# Shaping a nanobody against ribosomal protein mL49

A lone glutamate sits among the isoleucines of this binding site, an acidic side chain on a largely oily surface. It belongs to the target, large ribosomal subunit protein mL49 from Piroplasmida.

Target sequence: MPINIHKIPFHIRRTSSDNLAVFLKYKNNKNTVFTVIRKIKGNREILLNELAIICGHRPISMPRSIVIKGNYKNKIKQYLKGIGF

Starting nanobody: QVQLVESGGGSVQAGGSLRLSCAASGKTDIILTRGWFRQAPGKEREGVAALLTKVGKTYYADSVKGRFTVSLDNAKNTVYLQMNSLKPEDTALYYCAAGYLGAYGALDPEYYNYWGQGTQVTVSA

This is the structural model for those sequences.
Amino acid sequence: MPINIHKIPFHIRRTSSDNLAVFLKYKNNKNTVFTVIRKIKGNREILLNELAIICGHRPISMPRSIVIKGNYKNKIKQYLKGIGF
Amino acid sequence: QVQLVESGGGSVQAGGSLRLSCAASGKTDIILTRGWFRQAPGKEREGVAALLTKVGKTYYADSVKGRFTVSLDNAKNTVYLQMNSLKPEDTALYYCAAGYLGAYGALDPEYYNYWGQGTQVTVSA
């Protein structure tokens, strides 16, 4: 059951293709994977705290994204969809 | 999808105790918060207690602090509300709820996605 997303202090916009901007990025000859979230608006600090709970460790806030080591793409998408984004 | 089933409600005299249970089933791996809410006739639903499932932190309404304890049995996917020193003003329909938000708004019913049917608690003077 979706909640009132207008009361949530952060917002995630979908891409023009109606997808959540959550994707994987590989580094070190594909030995390391990061999950990247883009199109974030509002209070990032609250979203960072939520993601730390989901992923078990602290994500990194970048100027236009949030990055977390590991493959959490599906879990983060499920979380965002569950909220109503 | 998450299904929640409450049990353990009933009638008790003031000063007594009850223990409510809330069993969850379905896709619970991304549920970050489990909460207990109550609604008396003619009043709005209010937060009573909540628990962050991944870290175990708890939250309580001021009116129940020291009397009520929320806990989680991970193996049974069941949350409990131990209610001690019950008062007539605790009389209400009690609901368990589950939500995707973690710490933000843990006692605010508008941030919970899934709800049980409710179990009645009646406390006589």

Every structure here is predicted, and every outcome is computed from the modelled interface rather than measured. Numbering is sequential along each chain, with no antibody scheme.

Initially, the nanobody's CDR3 loop hydrogen bonds to that glutamate, Glu50, and reaches target residues including Lys7, Pro9 and Ile83. CDR1 and CDR2 rest against the target's helices. Each candidate mutates the best design so far and replaces it only by ranking better.

## Candidate 1

Problem: What happens on changing the nanobody's Tyr111 to Asn and Tyr114 to Gly?

Solution: The predicted effect is neutral, so neither is kept. Tyr111 hydrogen bonds to the target's Lys7 backbone and lies against Lys7 and Ile8, whereas Asn only grazes Ile3. Gly114 gives up a faint touch on target Met1. A new contact between binder Leu101 and target Tyr79 may compensate.

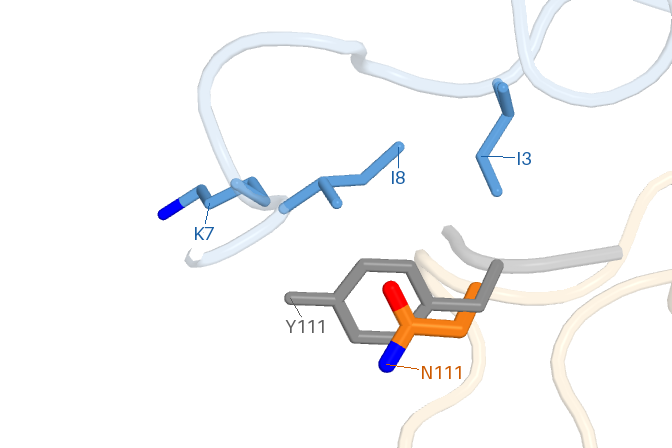
Tyr111 to Asn, with the old side chain gray, the new one orange, and target Ile3, Lys7 and Ile8 blue. Throughout, dashed lines are the polar contacts of just the one model drawn; the description keeps to bonds found in a majority of the models.

## Candidate 2

Problem: How does Ile30 to Pro fare in CDR1?

Solution: It ranks better and is carried forward. Both residues rest on target Gln78, so contacts do not explain the gain. Proline restricts the backbone and may steady the loop.

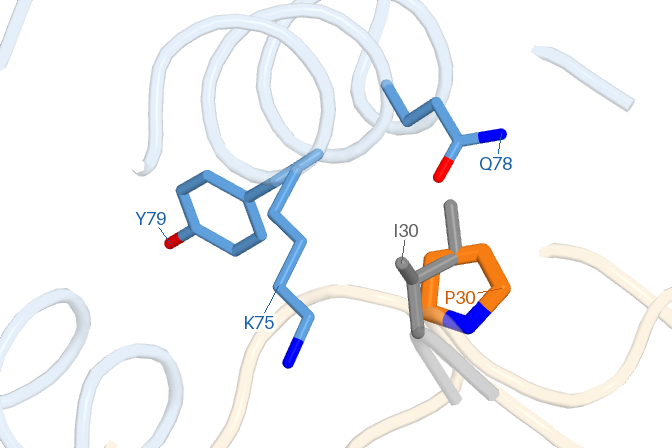
Ile30 to Pro, beside target Lys75, Gln78 and Tyr79.

## Candidate 3

Problem: What about Pro30 to Ile with Lys57 to Arg?

Solution: The pair ranks worse, and the complex cannot be modelled reliably. Undoing the proline beside target Gln78 probably costs something. Binder Lys57 has no lasting target contact, leaving any role for Arg unexplained.

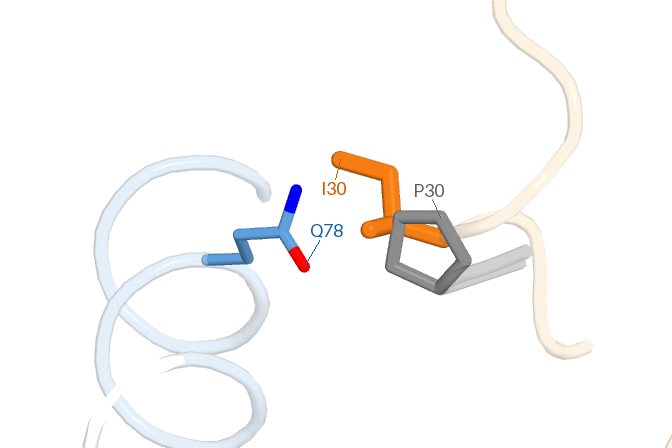
Pro30 to Ile, near target Gln78.

## Candidate 4

Problem: What follows from Leu32 to Asn plus Tyr104 to Phe?

Solution: The ranking is about level, and neither stays. Asn32 only brushes target Ile54 and Tyr79, where Leu packs, and binder Leu101 leaves target Ile8. Phe104 still covers target Pro9 and Ile46 and adds a backbone hydrogen bond to Glu50, so gains and losses may cancel.

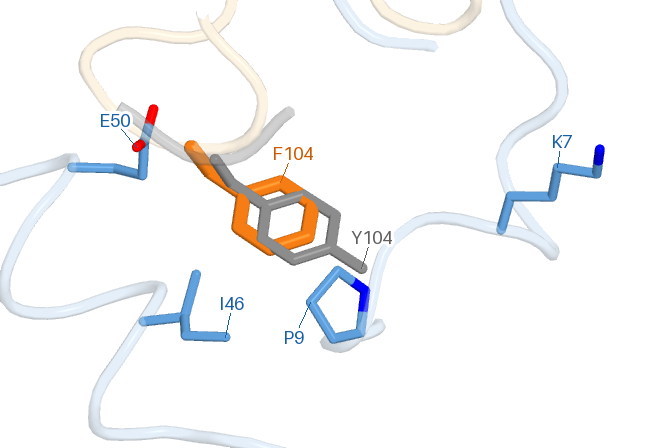
Tyr104 to Phe, with target Lys7, Pro9, Ile46 and Glu50.

## Candidate 5

Problem: Where does Tyr114 to Arg rank?

Solution: It ranks worse. The light touch on target Met1 disappears, as do binder Asn113's hydrogen bond to Met1 and binder Leu101's contact with target Ile8. Since Gly is tolerated here in candidate 1, arginine's length or charge may matter more than the missing ring.

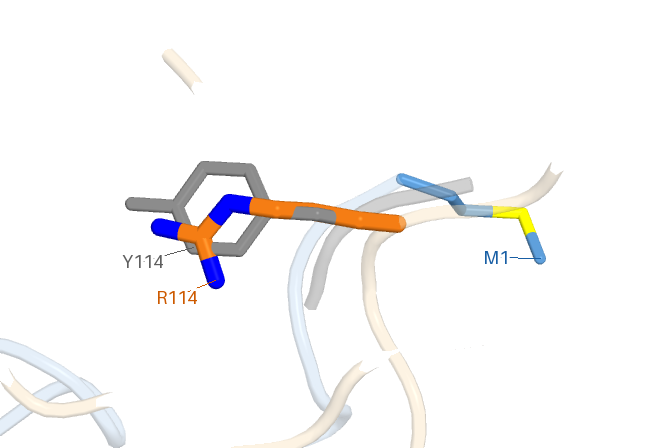
Tyr114 to Arg, near target Met1.

## Candidate 6

Problem: What if Pro30 to Ile accompanies Lys54 to Gly?

Solution: The predicted effect is negative, with no dependable placement of the nanobody. The mutations remove both the proline against target Gln78 and the lysine chain against target Ile53. Either loss could contribute.

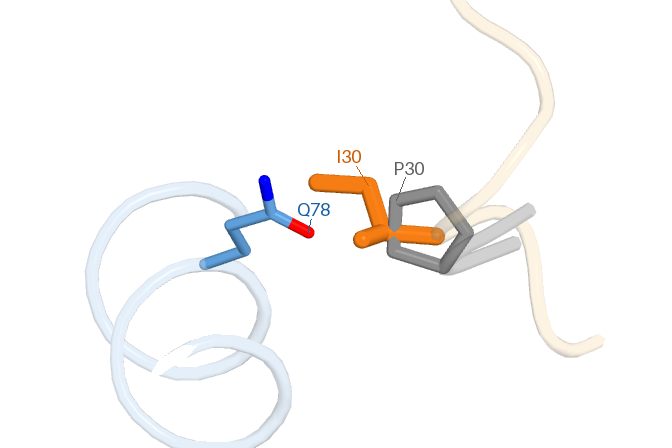
Pro30 to Ile, alongside target Gln78.

## Candidate 7

Problem: What does Tyr112 to Asn do?

Solution: The ranking hardly moves, and Tyr stays. Either side chain just skims target Ile3, suggesting a peripheral position. Binder Pro30 picks up target Tyr79 without evident benefit.

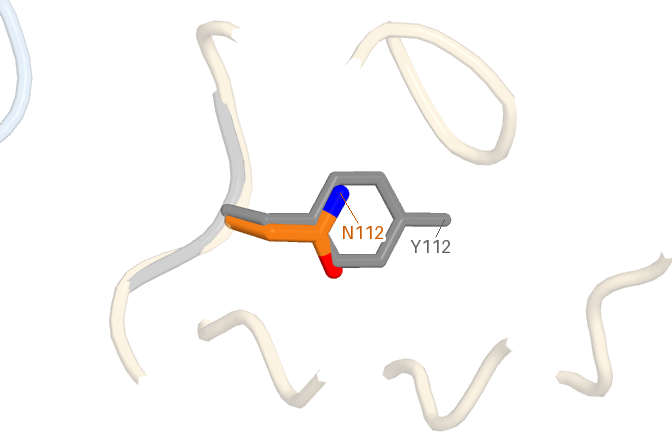
Tyr112 to Asn, with no target residue close enough to draw.

## Candidate 8

Problem: How does the design respond to Tyr111 to Phe?

Solution: The predicted effect is positive, making this the best design so far. Removing the hydroxyl ends the hydrogen bond to the target's Lys7 backbone, but the ring stays against Lys7 and Ile8, and binder Pro30 gains target Tyr79. Perhaps that bond does not repay the cost of taking a hydroxyl out of water.

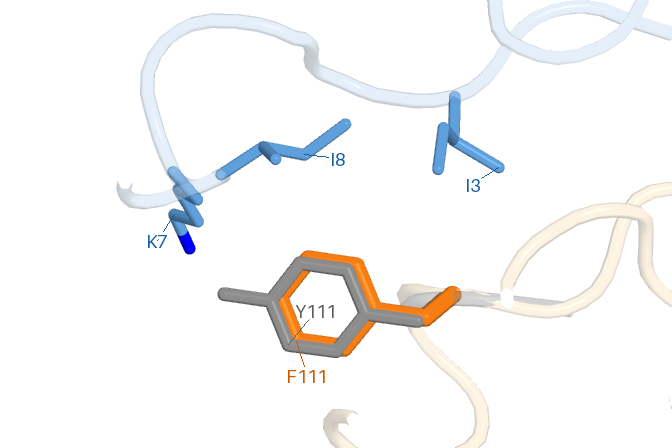
Tyr111 to Phe, beside target Ile3, Lys7 and Ile8.

## Candidate 9

Problem: What comes of Leu101 to Met?

Solution: This candidate ranks worse. Leu nestles against target Ile8, Phe10 and Ile83, while Met retains only Ile83. Branched leucine seems to fit this hydrophobic cluster more snugly, and a new salt bridge from binder Asp108 to target Lys7 does not make up the difference.

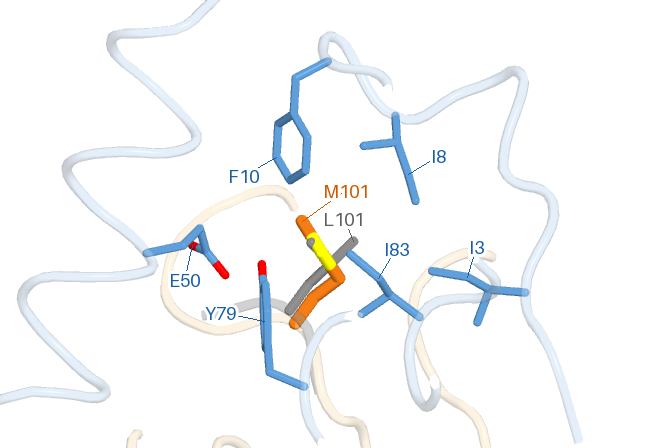
Leu101 to Met, among target Ile8, Phe10 and Ile83.

## Candidate 10

Problem: How does Gly102 to Tyr compare?

Solution: It ranks far worse. The backbone bond to target Glu50 survives, and the ring reaches target Ile53 and Ile54. However, binder Leu32 and Lys54 lose Ile53, and binder Pro30 loses target Tyr79. The added bulk appears to displace the neighbouring loops.

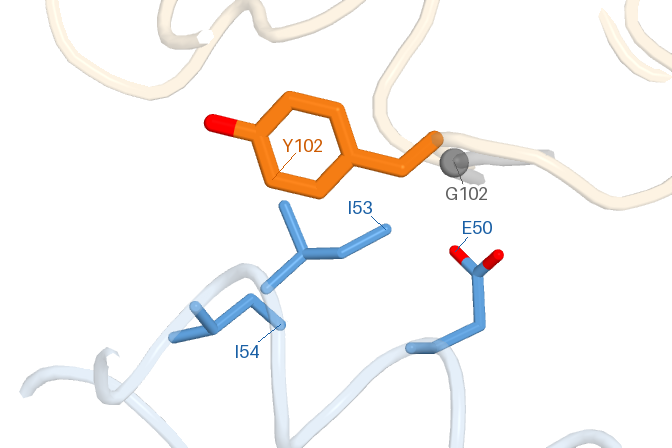
Gly102 to Tyr, with target Glu50, Ile53 and Ile54.

## Candidate 11

Problem: What is the effect of Leu101 to Trp?

Solution: The predicted effect is strongly negative, and no trustworthy arrangement emerges. Tryptophan's double ring is probably awkward in the space leucine fills between target Ile8, Phe10 and Ile83.

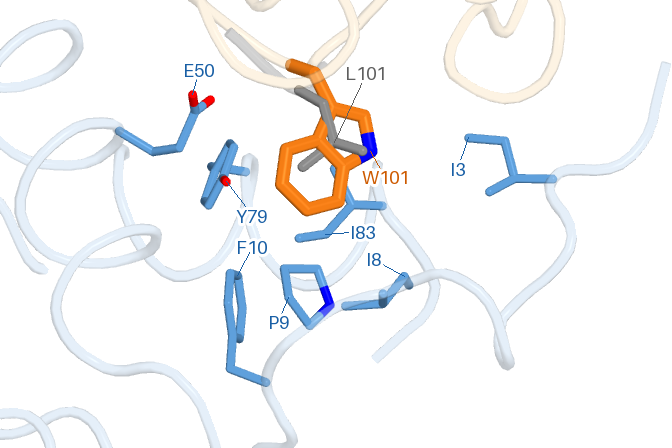
Leu101 to Trp, near target Ile8, Phe10 and Ile83.

## Candidate 12

Problem: How does Tyr100 to Trp turn out?

Solution: The design ranks far worse. Trp keeps tyrosine's contacts with target Tyr79 and Gly82 and adds Gln78 and Ile83, while binder Asn113 gains a backbone-to-backbone bond with target Met1. Yet binder Pro30, Leu32 and Lys54 lose the same contacts as in candidate 10. Local gains seem to come at the other loops' expense.

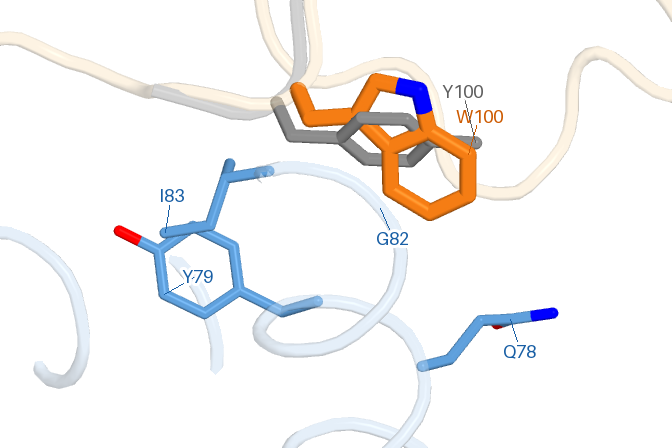
Tyr100 to Trp, against target Gln78, Tyr79, Gly82 and Ile83.

## Candidate 13

Problem: What do Tyr100 to Ile and Gly102 to Glu do together?

Solution: They rank far worse, leaving the binding geometry uncertain. Ile removes the ring lying on target Tyr79 and Gly82, and Glu could bring a repelling charge near target Glu50. Their effects cannot be separated.

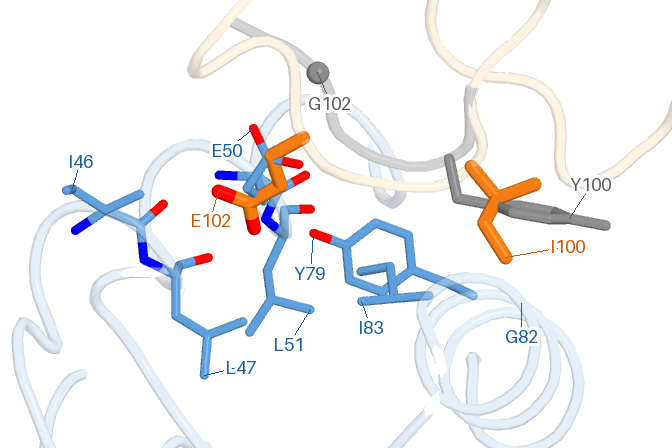
Tyr100 to Ile and Gly102 to Glu, overlaid on the earlier design's pose, with target Glu50, Tyr79 and Gly82.

## Candidate 14

Problem: Where does Leu101 to Pro lead?

Solution: Its predicted effect is sharply negative, without a convincing model of the complex. Proline probably lacks leucine's reach toward target Ile8, Phe10 and Ile83, and may distort the backbone approaching Glu50.

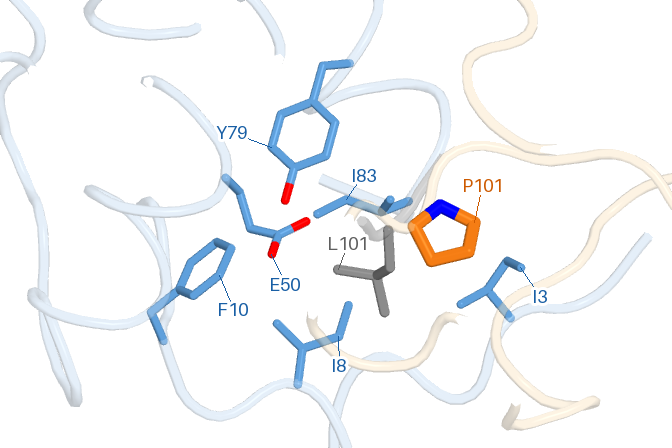
Leu101 to Pro, with target Ile8, Phe10, Glu50 and Ile83.

## Candidate 15

Problem: What about combining Leu32 to Met with Leu101 to Trp?

Solution: The combination ranks worse. Trp101 keeps leucine's partners and adds target Glu50, but binder positions 30 and 32 lose target Tyr79. Binder Lys54 and Phe111 also release target Ile53 and Ile8, respectively. The drop is smaller than with Trp alone, so flexible Met32 may partly accommodate the ring.

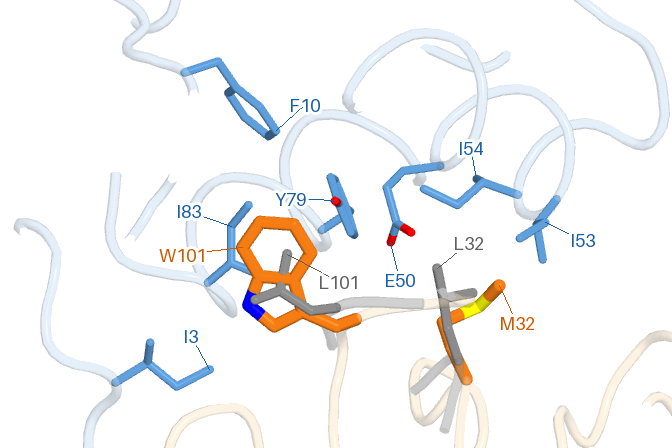
Leu101 to Trp and Leu32 to Met, with target Phe10, Ile53, Ile54 and Ile83.

## Candidate 16

Problem: How do Thr33 to Ile and Ala103 to Thr fare?

Solution: They rank far better, and both are kept. Thr103 retains alanine's backbone bond to target Glu50, adds a side-chain hydrogen bond to it, and packs against Asn49 and Glu50. Binder Leu52 and Val55 now meet target Ile53, and binder Leu101 meets Glu50. Neither residue at position 33 holds a target contact, but Ile could act indirectly, so neither mutation earns sole credit.

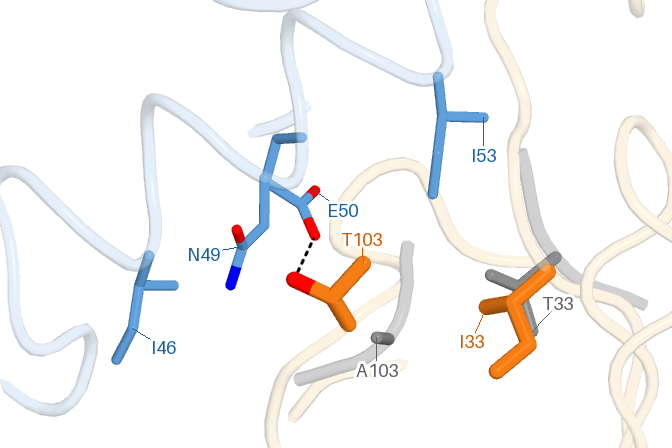
Ala103 to Thr and Thr33 to Ile, with target Ile46, Asn49, Glu50 and Ile53.

## Candidate 17

Problem: What results from Gly102 to Arg with Tyr114 to Val?

Solution: The predicted effect is heavily negative. Arg102 lies against target Ile83 and loses glycine's backbone bond to Glu50, while Val114 leaves target Met1. Contacts around target Ile53, Ile54 and Tyr79 reshuffle. Crowding at position 102 would fit candidate 10, though Val may contribute.

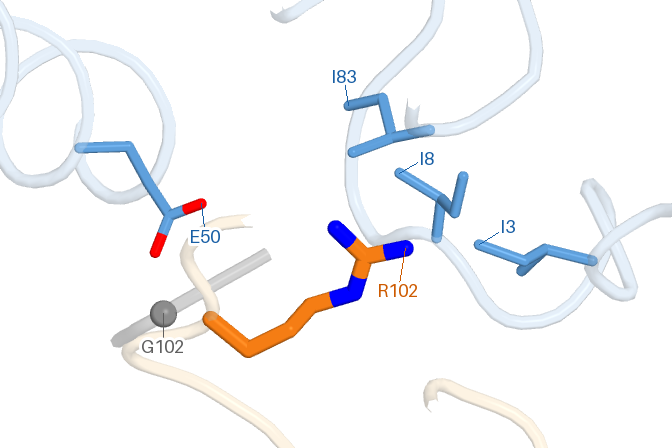
Gly102 to Arg, among target Ile3, Ile8, Glu50 and Ile83.

## Candidate 18

Problem: What happens with Glu110 to Phe?

Solution: It ranks far worse. Phe touches target Ile3, Asn4 and Lys7 but cannot form glutamate's salt bridge to Lys7. Target Ile53 also trades binder Val55 for Thr103. The charge pair appears more valuable than the extra packing.

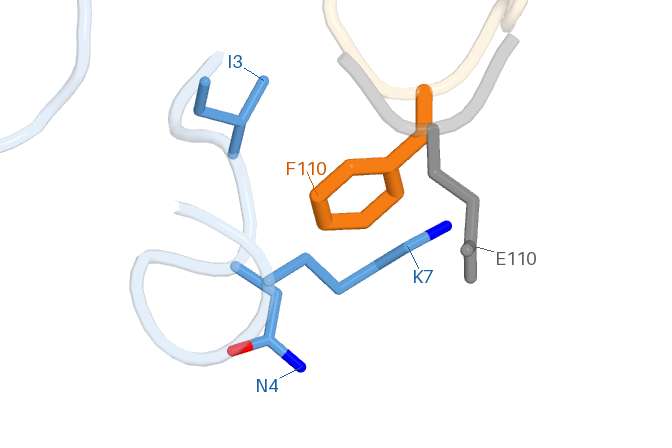
Glu110 to Phe, beside target Ile3, Asn4 and Lys7.

## What this target wants

The overall best is candidate 16, which ranks far better than the start and has a confidently predicted interface. It carries Ile30 to Pro, Thr33 to Ile, Ala103 to Thr and Tyr111 to Phe.

Final sequence: QVQLVESGGGSVQAGGSLRLSCAASGKTDPILIRGWFRQAPGKEREGVAALLTKVGKTYYADSVKGRFTVSLDNAKNTVYLQMNSLKPEDTALYYCAAGYLGTYGALDPEFYNYWGQGTQVTVSA

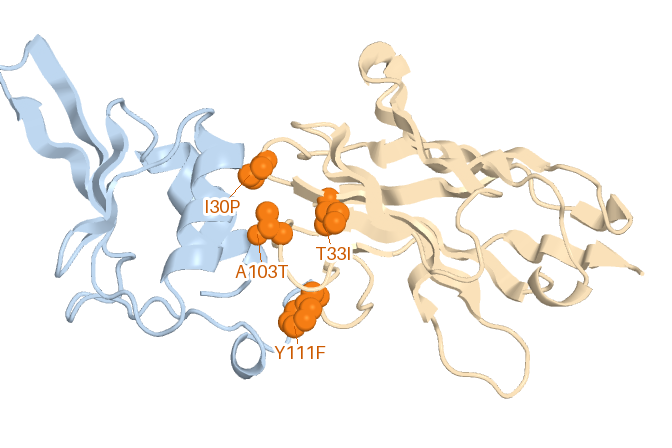
The final complex, with the target pale blue, the binder pale orange and side chains that differ from the start as orange spheres.

The predictions favor a CDR3 that meets target Glu50 with hydrogen bonds and its surroundings with closely fitted hydrophobic side chains. That means tiny Gly102 and hydroxyl-bearing Thr103, the latter tested only alongside Ile33. Binder Leu101 suits the target's Ile8, Phe10 and Ile83 cluster, with aromatic rings at binder positions 100 and 104 on either side. At target Lys7, the preference is for acidic Glu110 and nonpolar Phe111.

Beyond CDR3, the models favor Pro30 against target Gln78 and Tyr79, with binder Leu32, Leu52, Lys54 and Val55 gathered around target Ile53. They argue against large side chains at 102, replacing Leu101, Trp at 100, Arg at 114 and giving up the salt bridge at 110. Above all, they disfavor bulk that wins nearby contacts while loosening CDR1 and CDR2 from the target's helices.